# Mutations in a minibinder designed against Ureaplasma diversum Prp

The target was the ribosomal processing cysteine protease Prp from Ureaplasma diversum.

Target sequence: MIKIKAYKNALILNGHANFSAYGTDIVCAGVSAIVIGALNWFDQTTTKIQIKDGNCFISVLETDLKQQAYIEQIRTQLLAMVANYGSYLDLETINEFYRKEH

Starting binder sequence: LDEVFKEFEQKELKKLSEDDQKFAKLFLDQAKIIYELNPDDKELILKFIKNQGNAFIYAPKLAGEESKLKVSPELIDFIKKFVEKVAKALQ

Folding the sequences together gives this model.
């Protein structure tokens, strides 16, 4: 199962590399295509992108509304997948800005 | 651009195998979302759809280390033709 948390300015995906390829290759491939295809939309100088071993983290500045609209674009595209593949995807929308602990 | 989506959803999609139709439909649905959320920005629509199309062609390779899942030549042609038709429609 791929678990997704969508904040106003961040997207967190887990289970991408932990996802076995059996019988659900289209789901993993579709999620990868949506996220990877969107990476060059962002301003790399202000956007934090970490992709490692089935985890993906993207965050943009709280003051950058254009970049936040790209997060919303990705969320909308992933929601369309949940409608068709809900047993393999869990998406939680969190209407807050992502904050590293403190 | 509605006519390009209609042509591919109703005609070109049906030419693919049943398995390829599922992946192609997923791609078309994603491209439609890009269009519907950005209806006034032709450069953005084309850029985003091209990026997504390329990612769909190579996504099975990224889904696992040694993925045997390969996008068929017919599906690659479908995606490339769709992107080209979108580019022509947006000029």
């Amino acid at each position: 199962m791929i678990k997704i948390k969508a904040y106003k300015n961040a997207l967190i995906l887990n289970g991408h590399a932990n996802f076995s390829a059996y019988g659900t290759d289209i789901v993993c491939a579709g999620v990868s295509a949506i996220v990877i295809g969107a990476l060059n939309w962002f301003d790399q100088t202000t956007t934090k992108i970490q992709i490692k071993d089935g985890n993906c983290f993207i965050s943009v500045l709280e003051t950058d509304l254009k970049q936040q609209a790209y997060i919303e674009q990705i969320r909308t595209q992933l929601l369309a997948m949940v409608a068709n593949y809900g047993s393999y995807l869990d998406l939680e929308t969190i209407n807050e800005f992502y904050r590293k602990e403190h | 651009l509605d006519e390009v989506f209609k042509e591919f959803e109703q005609k070109e999609l049906k030419k693919l195998s049943e398995d390829d139709q599922k992946f192609a439909k997923l791609f078309l649905d994603q491209a439609k979302i890009i269009y519907e959320l950005n209806p006034d920005d032709k450069e953005l629509i084309l850029k985003f759809i091209k990026n997504q199309g390329n990612a769909f062609i190579y996504a099975p390779k990224l889904a696992g280390e040694e993925s045997k899942l390969k996008v068929s030549p017919e599906l690659i042609d479908f995606i490339k033709k769709f992107v080209e038709k979108v580019a022509k429609a947006l000029q």

All structures and binding effects described here were computed, and none was measured.

## Q52D + F56V

The first candidate, Q52D + F56V, ranked far lower than the starting design. In binder helix 3, Q52 had hydrogen bonded to target Q77 and the backbone of target I34, while F56 had packed against target A33. With both side chains shortened and a charge added, no reliable binding mode was predicted. The two effects could not be separated.

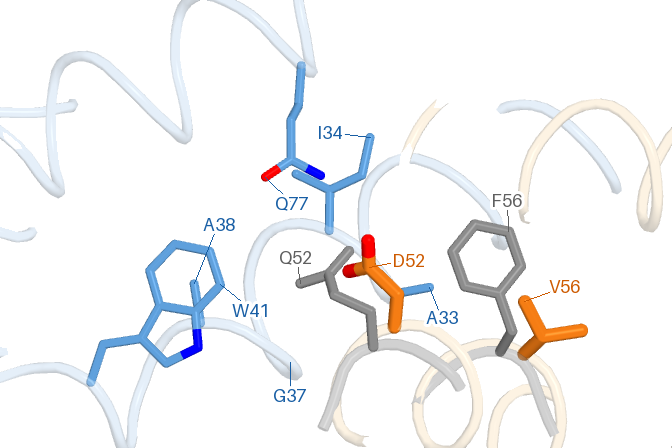
Q52D + F56V laid onto the parent's pose near target A33, I34 and Q77, with old side chains gray, new ones orange and target residues blue. These views use one predicted model apiece and draw its polar contacts as dashes; the text counts only contacts that most of the models share.

## G64I

With G64I, the modelled interface improved. The binder's loop glycine had made no persistent contact, whereas isoleucine packed against target S32, V35, I36 and C56, probably covering an unused, largely nonpolar patch. Nearby, binder E65 reached target H16, and binder S67 hydrogen bonded to the backbone of target D25. This candidate became the parent.

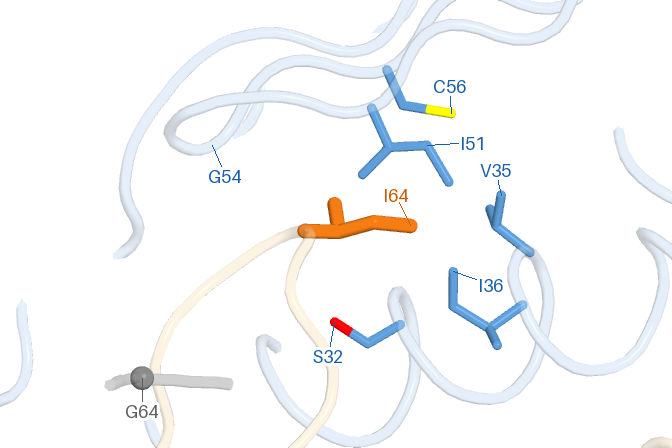
G64I near target S32, V35, I36 and C56, with the old binder laid onto the new pose.

## F48M

Predicted affinity rose with F48M in binder helix 3. Methionine preserved the packing that phenylalanine had made against target W41 and Y70 and also reached target Q73. Its flexible chain may have fitted among these large residues better than a rigid ring. The mutation was carried forward alongside G64I.

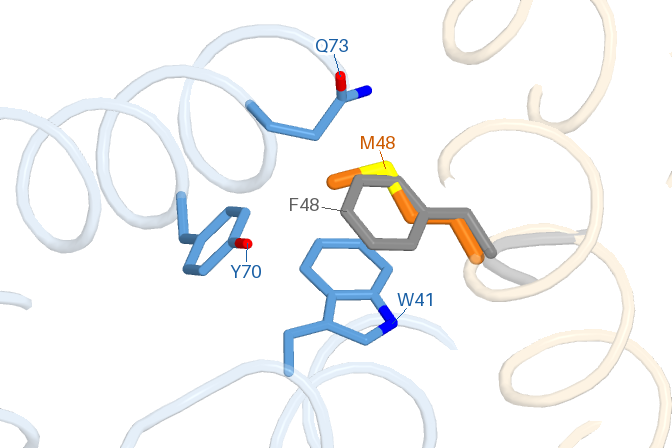
F48M with target W41, Y70 and Q73.

## A55I

A55I had a strongly negative predicted effect and was discarded. The alanine in binder helix 3 had rested against target A33, and with isoleucine the complex could no longer be modelled with confidence. The helices probably approached too closely here to admit a branched side chain.

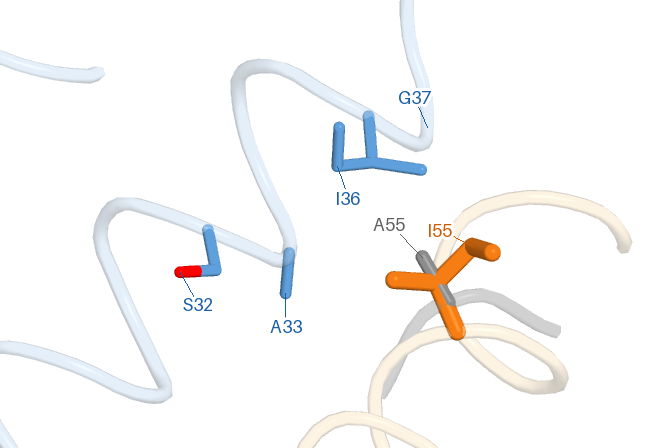
A55I with target S32, A33, I36 and G37.

## I33V

The I33V candidate ranked about level with the parent, which was retained. In binder helix 2, valine kept isoleucine's contact with target Q77 and added target T76, while binder N51 gained a hydrogen bond to target W41. Either branched hydrophobic residue appeared adequate.

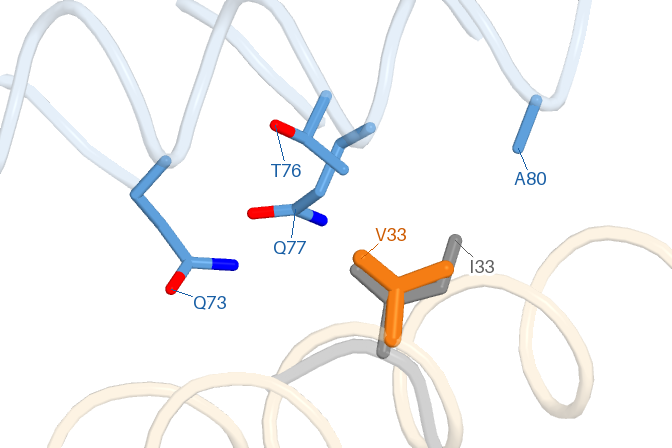
I33V with target Q73, T76, Q77 and A80.

## M48L

The modelled interface deteriorated with M48L. Leucine still packed against target W41 and Q73 but lost target Y70, and binder L69 separated from target I26. Of the three residues tried at binder position 48, only methionine touched W41, Y70 and Q73 together, suggesting that reach and flexibility both mattered. Methionine stayed.

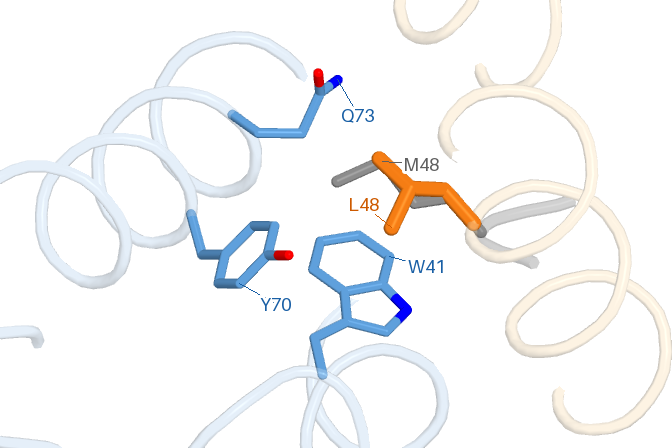
M48L with target W41, Y70 and Q73.

## P60W

Predicted affinity fell sharply with P60W, which was dropped. Neither residue made a lasting target contact from this binder loop position, but the binder shifted: its F23, Q52 and L62 lost their packing against target A29, I34 and I36, respectively. Proline may have held the loop in shape, or tryptophan may have been too bulky to accommodate.

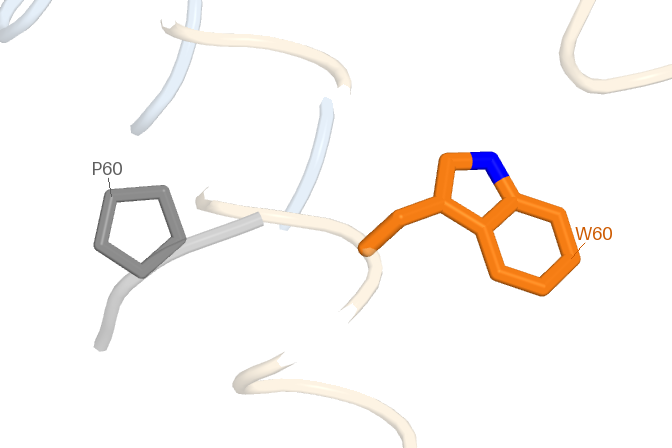
P60W with the old binder laid onto the new pose and no target residue close enough to draw.

## Q52K

Q52K ranked far below the parent and was rejected. Lysine kept a hydrogen bond to target Q77, but lost glutamine's bond to the target I34 backbone and its packing against target I34, G37 and W41. Binder Q30 also lost its hold on target Q77, bonding to the target G30 backbone instead. A long, charged side chain that can only donate hydrogen bonds apparently disrupted this polar network.

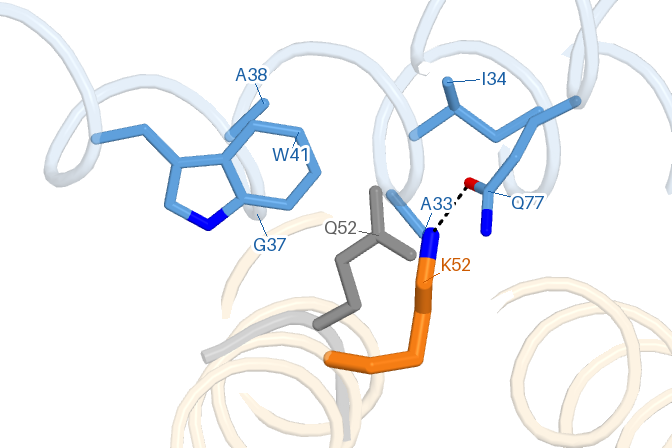
Q52K with target I34, G37, W41 and Q77.

## I34K

For I34K, the predicted effect was large and negative. Binder I34, in helix 2, had packed against target Q77, and the lysine candidate yielded no dependable pose. A charge here may have disturbed the binder's own packing or the hydrogen bonds around that target glutamine. Isoleucine was kept.

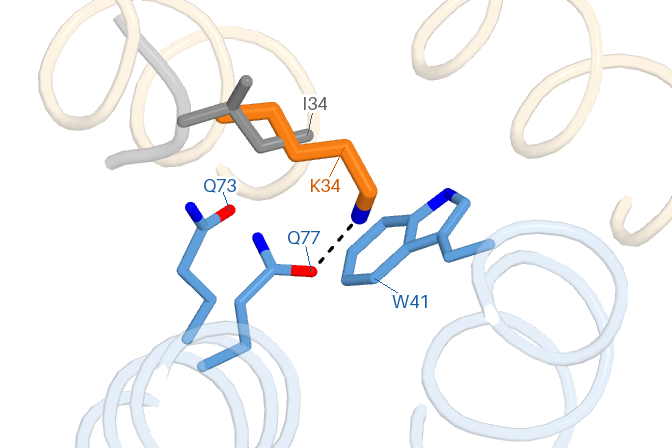
Binder mutation I34K with target W41, Q73 and Q77.

## F56Q

The modelled interface deteriorated markedly with F56Q, so the parent stood. Glutamine still touched target A33, and binder N51 gained contact with target G37, but binder L62, S67 and L69 lost their interactions with target I36, D25 and I26, respectively. The aromatic ring therefore seemed to support the following loop in a way that a flexible polar side chain could not.

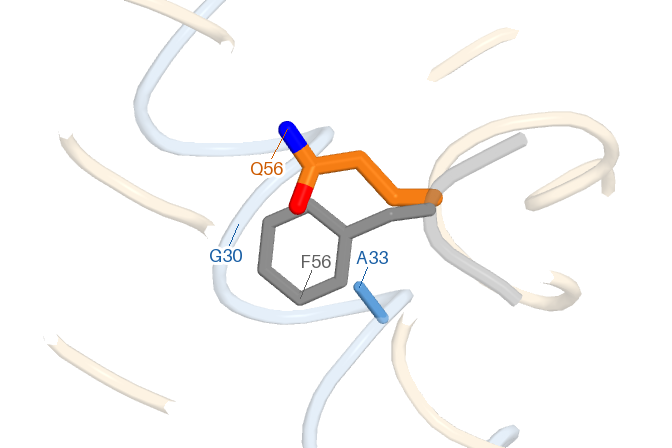
F56Q with target G30 and A33.

## N51G + K68S

Together, N51G + K68S lowered predicted affinity and were not adopted. In binder helix 3, N51 had packed against target W41, whereas glycine only grazed target G37. In the binder loop, serine traded K68's faint contact with target D25 for an equally faint one with target Y22. Binder L26 and Q52 also lost some packing. Glycine may have loosened the helix, but neither mutation was tested alone.

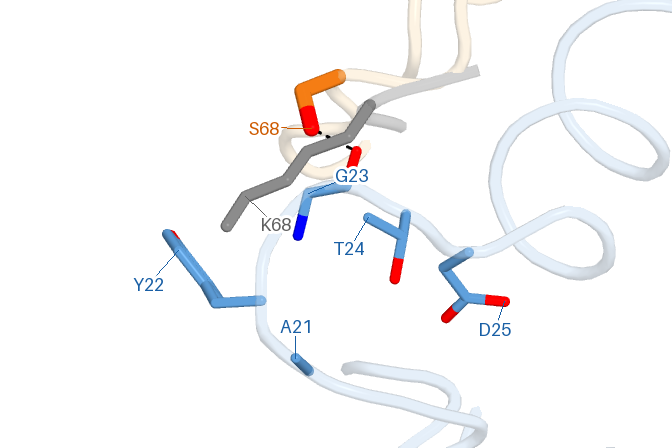
K68S with target Y22, G23, T24 and D25.

## Q52M

Q52M ranked lower, leaving the parent in place. Although similar in size to glutamine, methionine made neither of its hydrogen bonds and only brushed target A33, G37 and Q77. Binder I64 gained contact with target N55, while binder S67 and L69 lost target D25 and I26. Hydrophobic bulk did not appear to substitute for the amide.

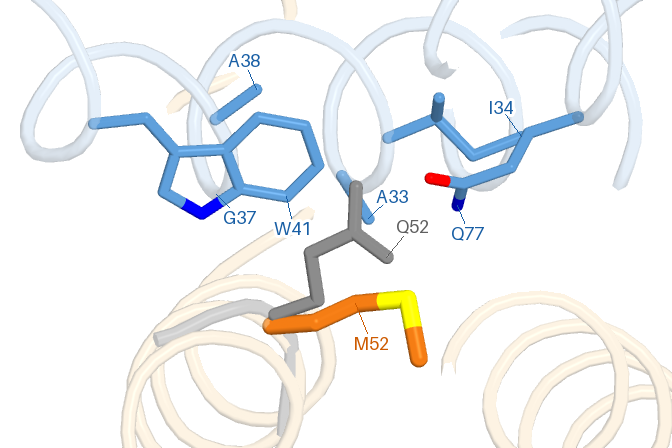
Q52M with target A33, I34, G37 and Q77.

## E66S

The predicted effect of E66S was negative, and it was set aside. The binder's loop glutamate had only skimmed target C28, and serine had no consistent partner. Binder Q52 lost its packing against target I34, but these small changes did not clearly explain the outcome.

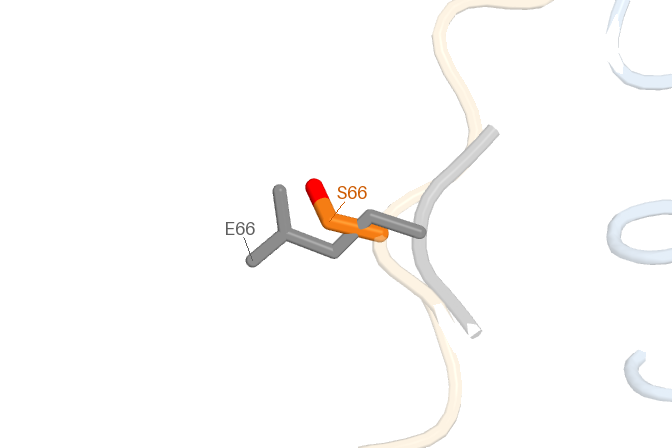
E66S, with no target residue near enough to be drawn.

## N51Y

Predicted affinity was essentially unchanged by N51Y, which was not carried forward. Tyrosine maintained asparagine's packing against target W41 and extended to target N40, while binder L69 lost target I26. This site in binder helix 3 seemed to have room for a ring without benefiting from one.

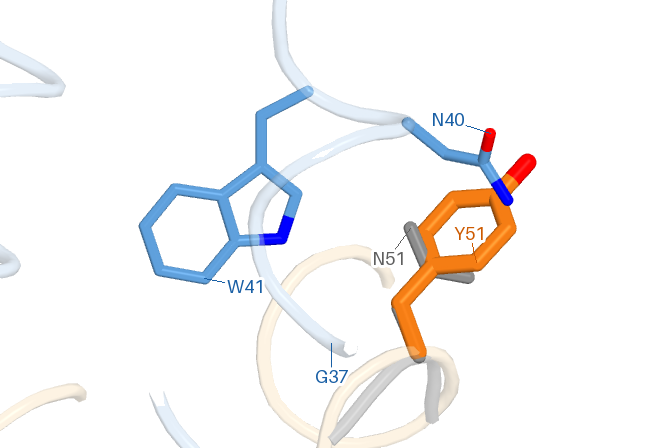
N51Y with target G37, N40 and W41.

## E65K

E65K ranked about the same as the parent and did not replace it. The binder's loop glutamate had packed against target H16, A17 and C28 and hydrogen bonded to the A17 backbone; lysine kept only H16. Binder K68 gained packing against target D25, and binder L69 lost target I26. Tolerance of the charge reversal suggested that glutamate's interactions contributed little overall.

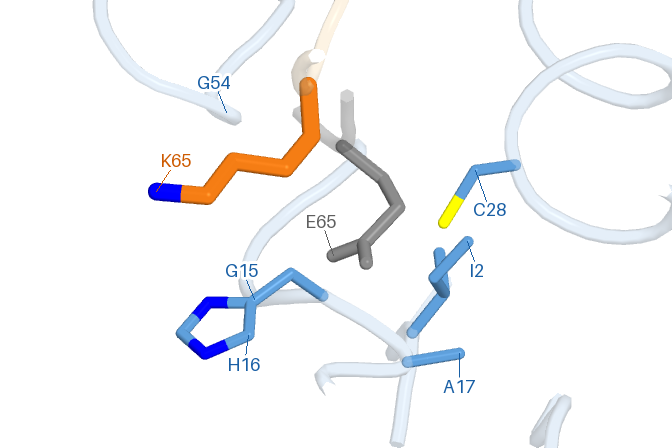
E65K with target H16, A17 and C28.

## N38H + I64P

With N38H + I64P, the modelled interface deteriorated, and both mutations were dropped. In the loop after binder helix 2, histidine preserved asparagine's hydrogen bond to target Q73. Binder I64 touched target G54 in this model of the parent, whereas proline had no stable contact. Binder L37 and S67 also lost target T76 and D25. Proline, which restricts the backbone and lacks an amide hydrogen, was the likelier cause, though it was not isolated.

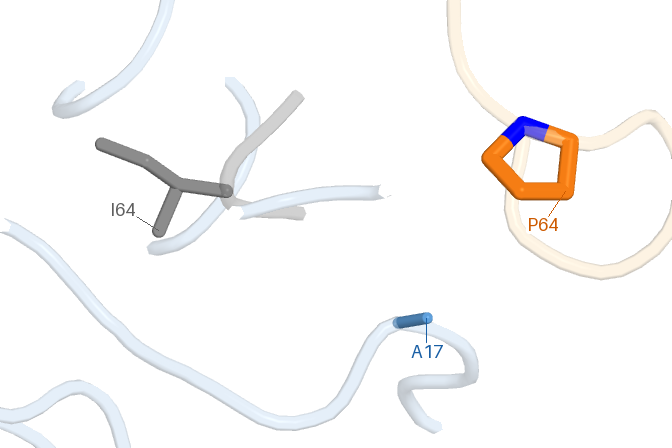
I64P near target A17, with the old binder laid onto the new pose.

## Q52E

Predicted affinity fell with Q52E, and glutamine was again retained. Glutamate has nearly the same shape, yet it lost the hydrogen bonds to target Q77 and the target I34 backbone and packed only against target G37. Binder L26 and L62 lost contacts too. Like the other replacements at position 52, this pointed to a need for a neutral amide, able both to donate and to accept hydrogen bonds.

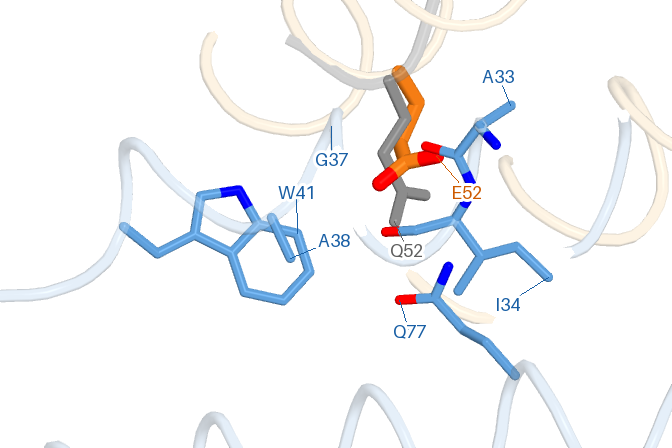
Q52E with target I34, G37, W41 and Q77.

## K47F + E65F

K47F + E65F ranked higher and became the parent. In binder helix 3, F47 kept lysine's contact with target W41 and added target N40. In the binder loop, F65 gave up glutamate's contacts with target H16 and A17 and settled among target I2, L13, N14, G15, C28, V31 and G54, while its backbone hydrogen bonded to target S32. Binder N51 also gained a hydrogen bond to target N40. Filling this largely nonpolar pocket plausibly helped, but the benefit could not be assigned to either mutation.

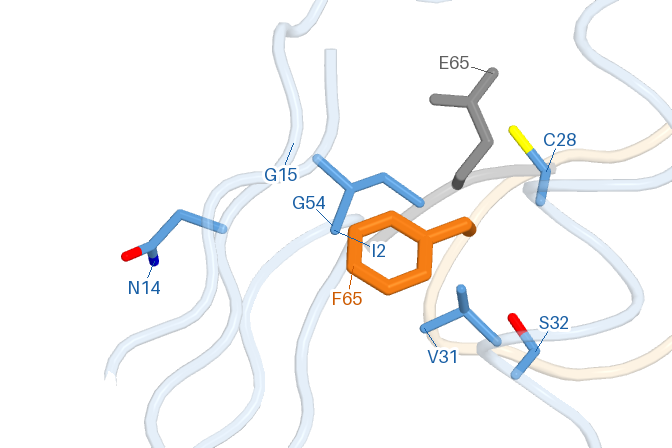
E65F with target I2, N14, G15, C28, V31, S32 and G54.

## F23I

F23I had a negative predicted effect and was not kept. In binder helix 2, phenylalanine had spanned target I26 and A29, whereas isoleucine reached only I26. Binder D19 gained contact with target Y22, but binder F56 lost target I34. The smaller side chain probably covered this end of the target helix less well.

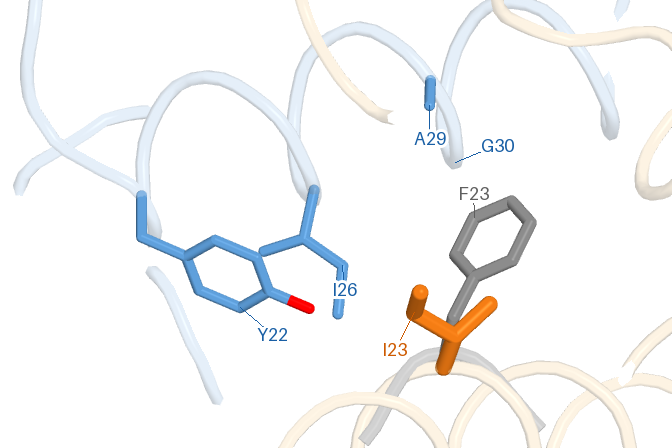
F23I with target Y22, I26, A29 and G30.

## Final design and target preferences

The best design combined K47F + F48M + G64I + E65F. It ranked far higher than the starting design, and its interface was predicted with confidence.

Final binder sequence: LDEVFKEFEQKELKKLSEDDQKFAKLFLDQAKIIYELNPDDKELILFMIKNQGNAFIYAPKLAIFESKLKVSPELIDFIKKFVEKVAKALQ

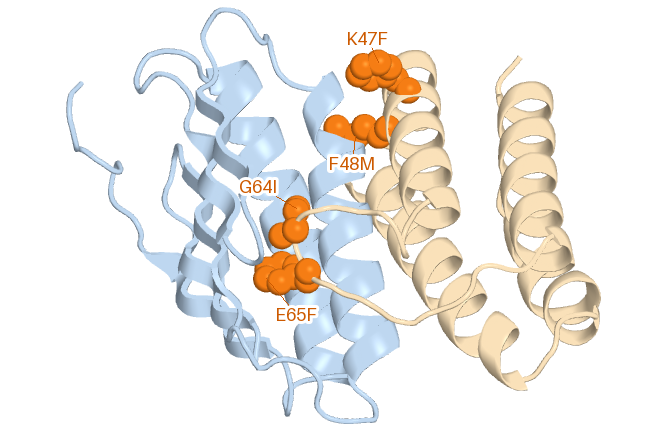
The final complex, with the target pale blue, the binder pale orange and side chains that differ from the start as orange spheres.

The predictions favored a polar center flanked by hydrophobic packing. Binder Q30 and Q52 hydrogen bonded to target Q77, with Q52 also engaging the target I34 backbone, and no replacement tried at position 52 matched glutamine. Along the target helix bearing I26, A29 and A33, the models preferred phenylalanine at binder positions 23 and 56 and a small alanine at 55.

On one flank, the predictions favored flexible methionine at binder position 48, against target W41, Y70 and Q73. On the other, they favored a hydrophobic loop residue, isoleucine at 64, against target V35, I36 and C56. Phenylalanines at binder positions 47, beside target W41, and 65, in the pocket by target L13 and V31, were supported only as a pair.

Valine at binder position 33 and tyrosine at 51 were tolerated without predicted gain. The models argued against charge at 34 or 52, added bulk at 55, a polar replacement for F56, and swapping P60 for tryptophan or E66 for serine, even though those two loop residues had little direct contact with the target.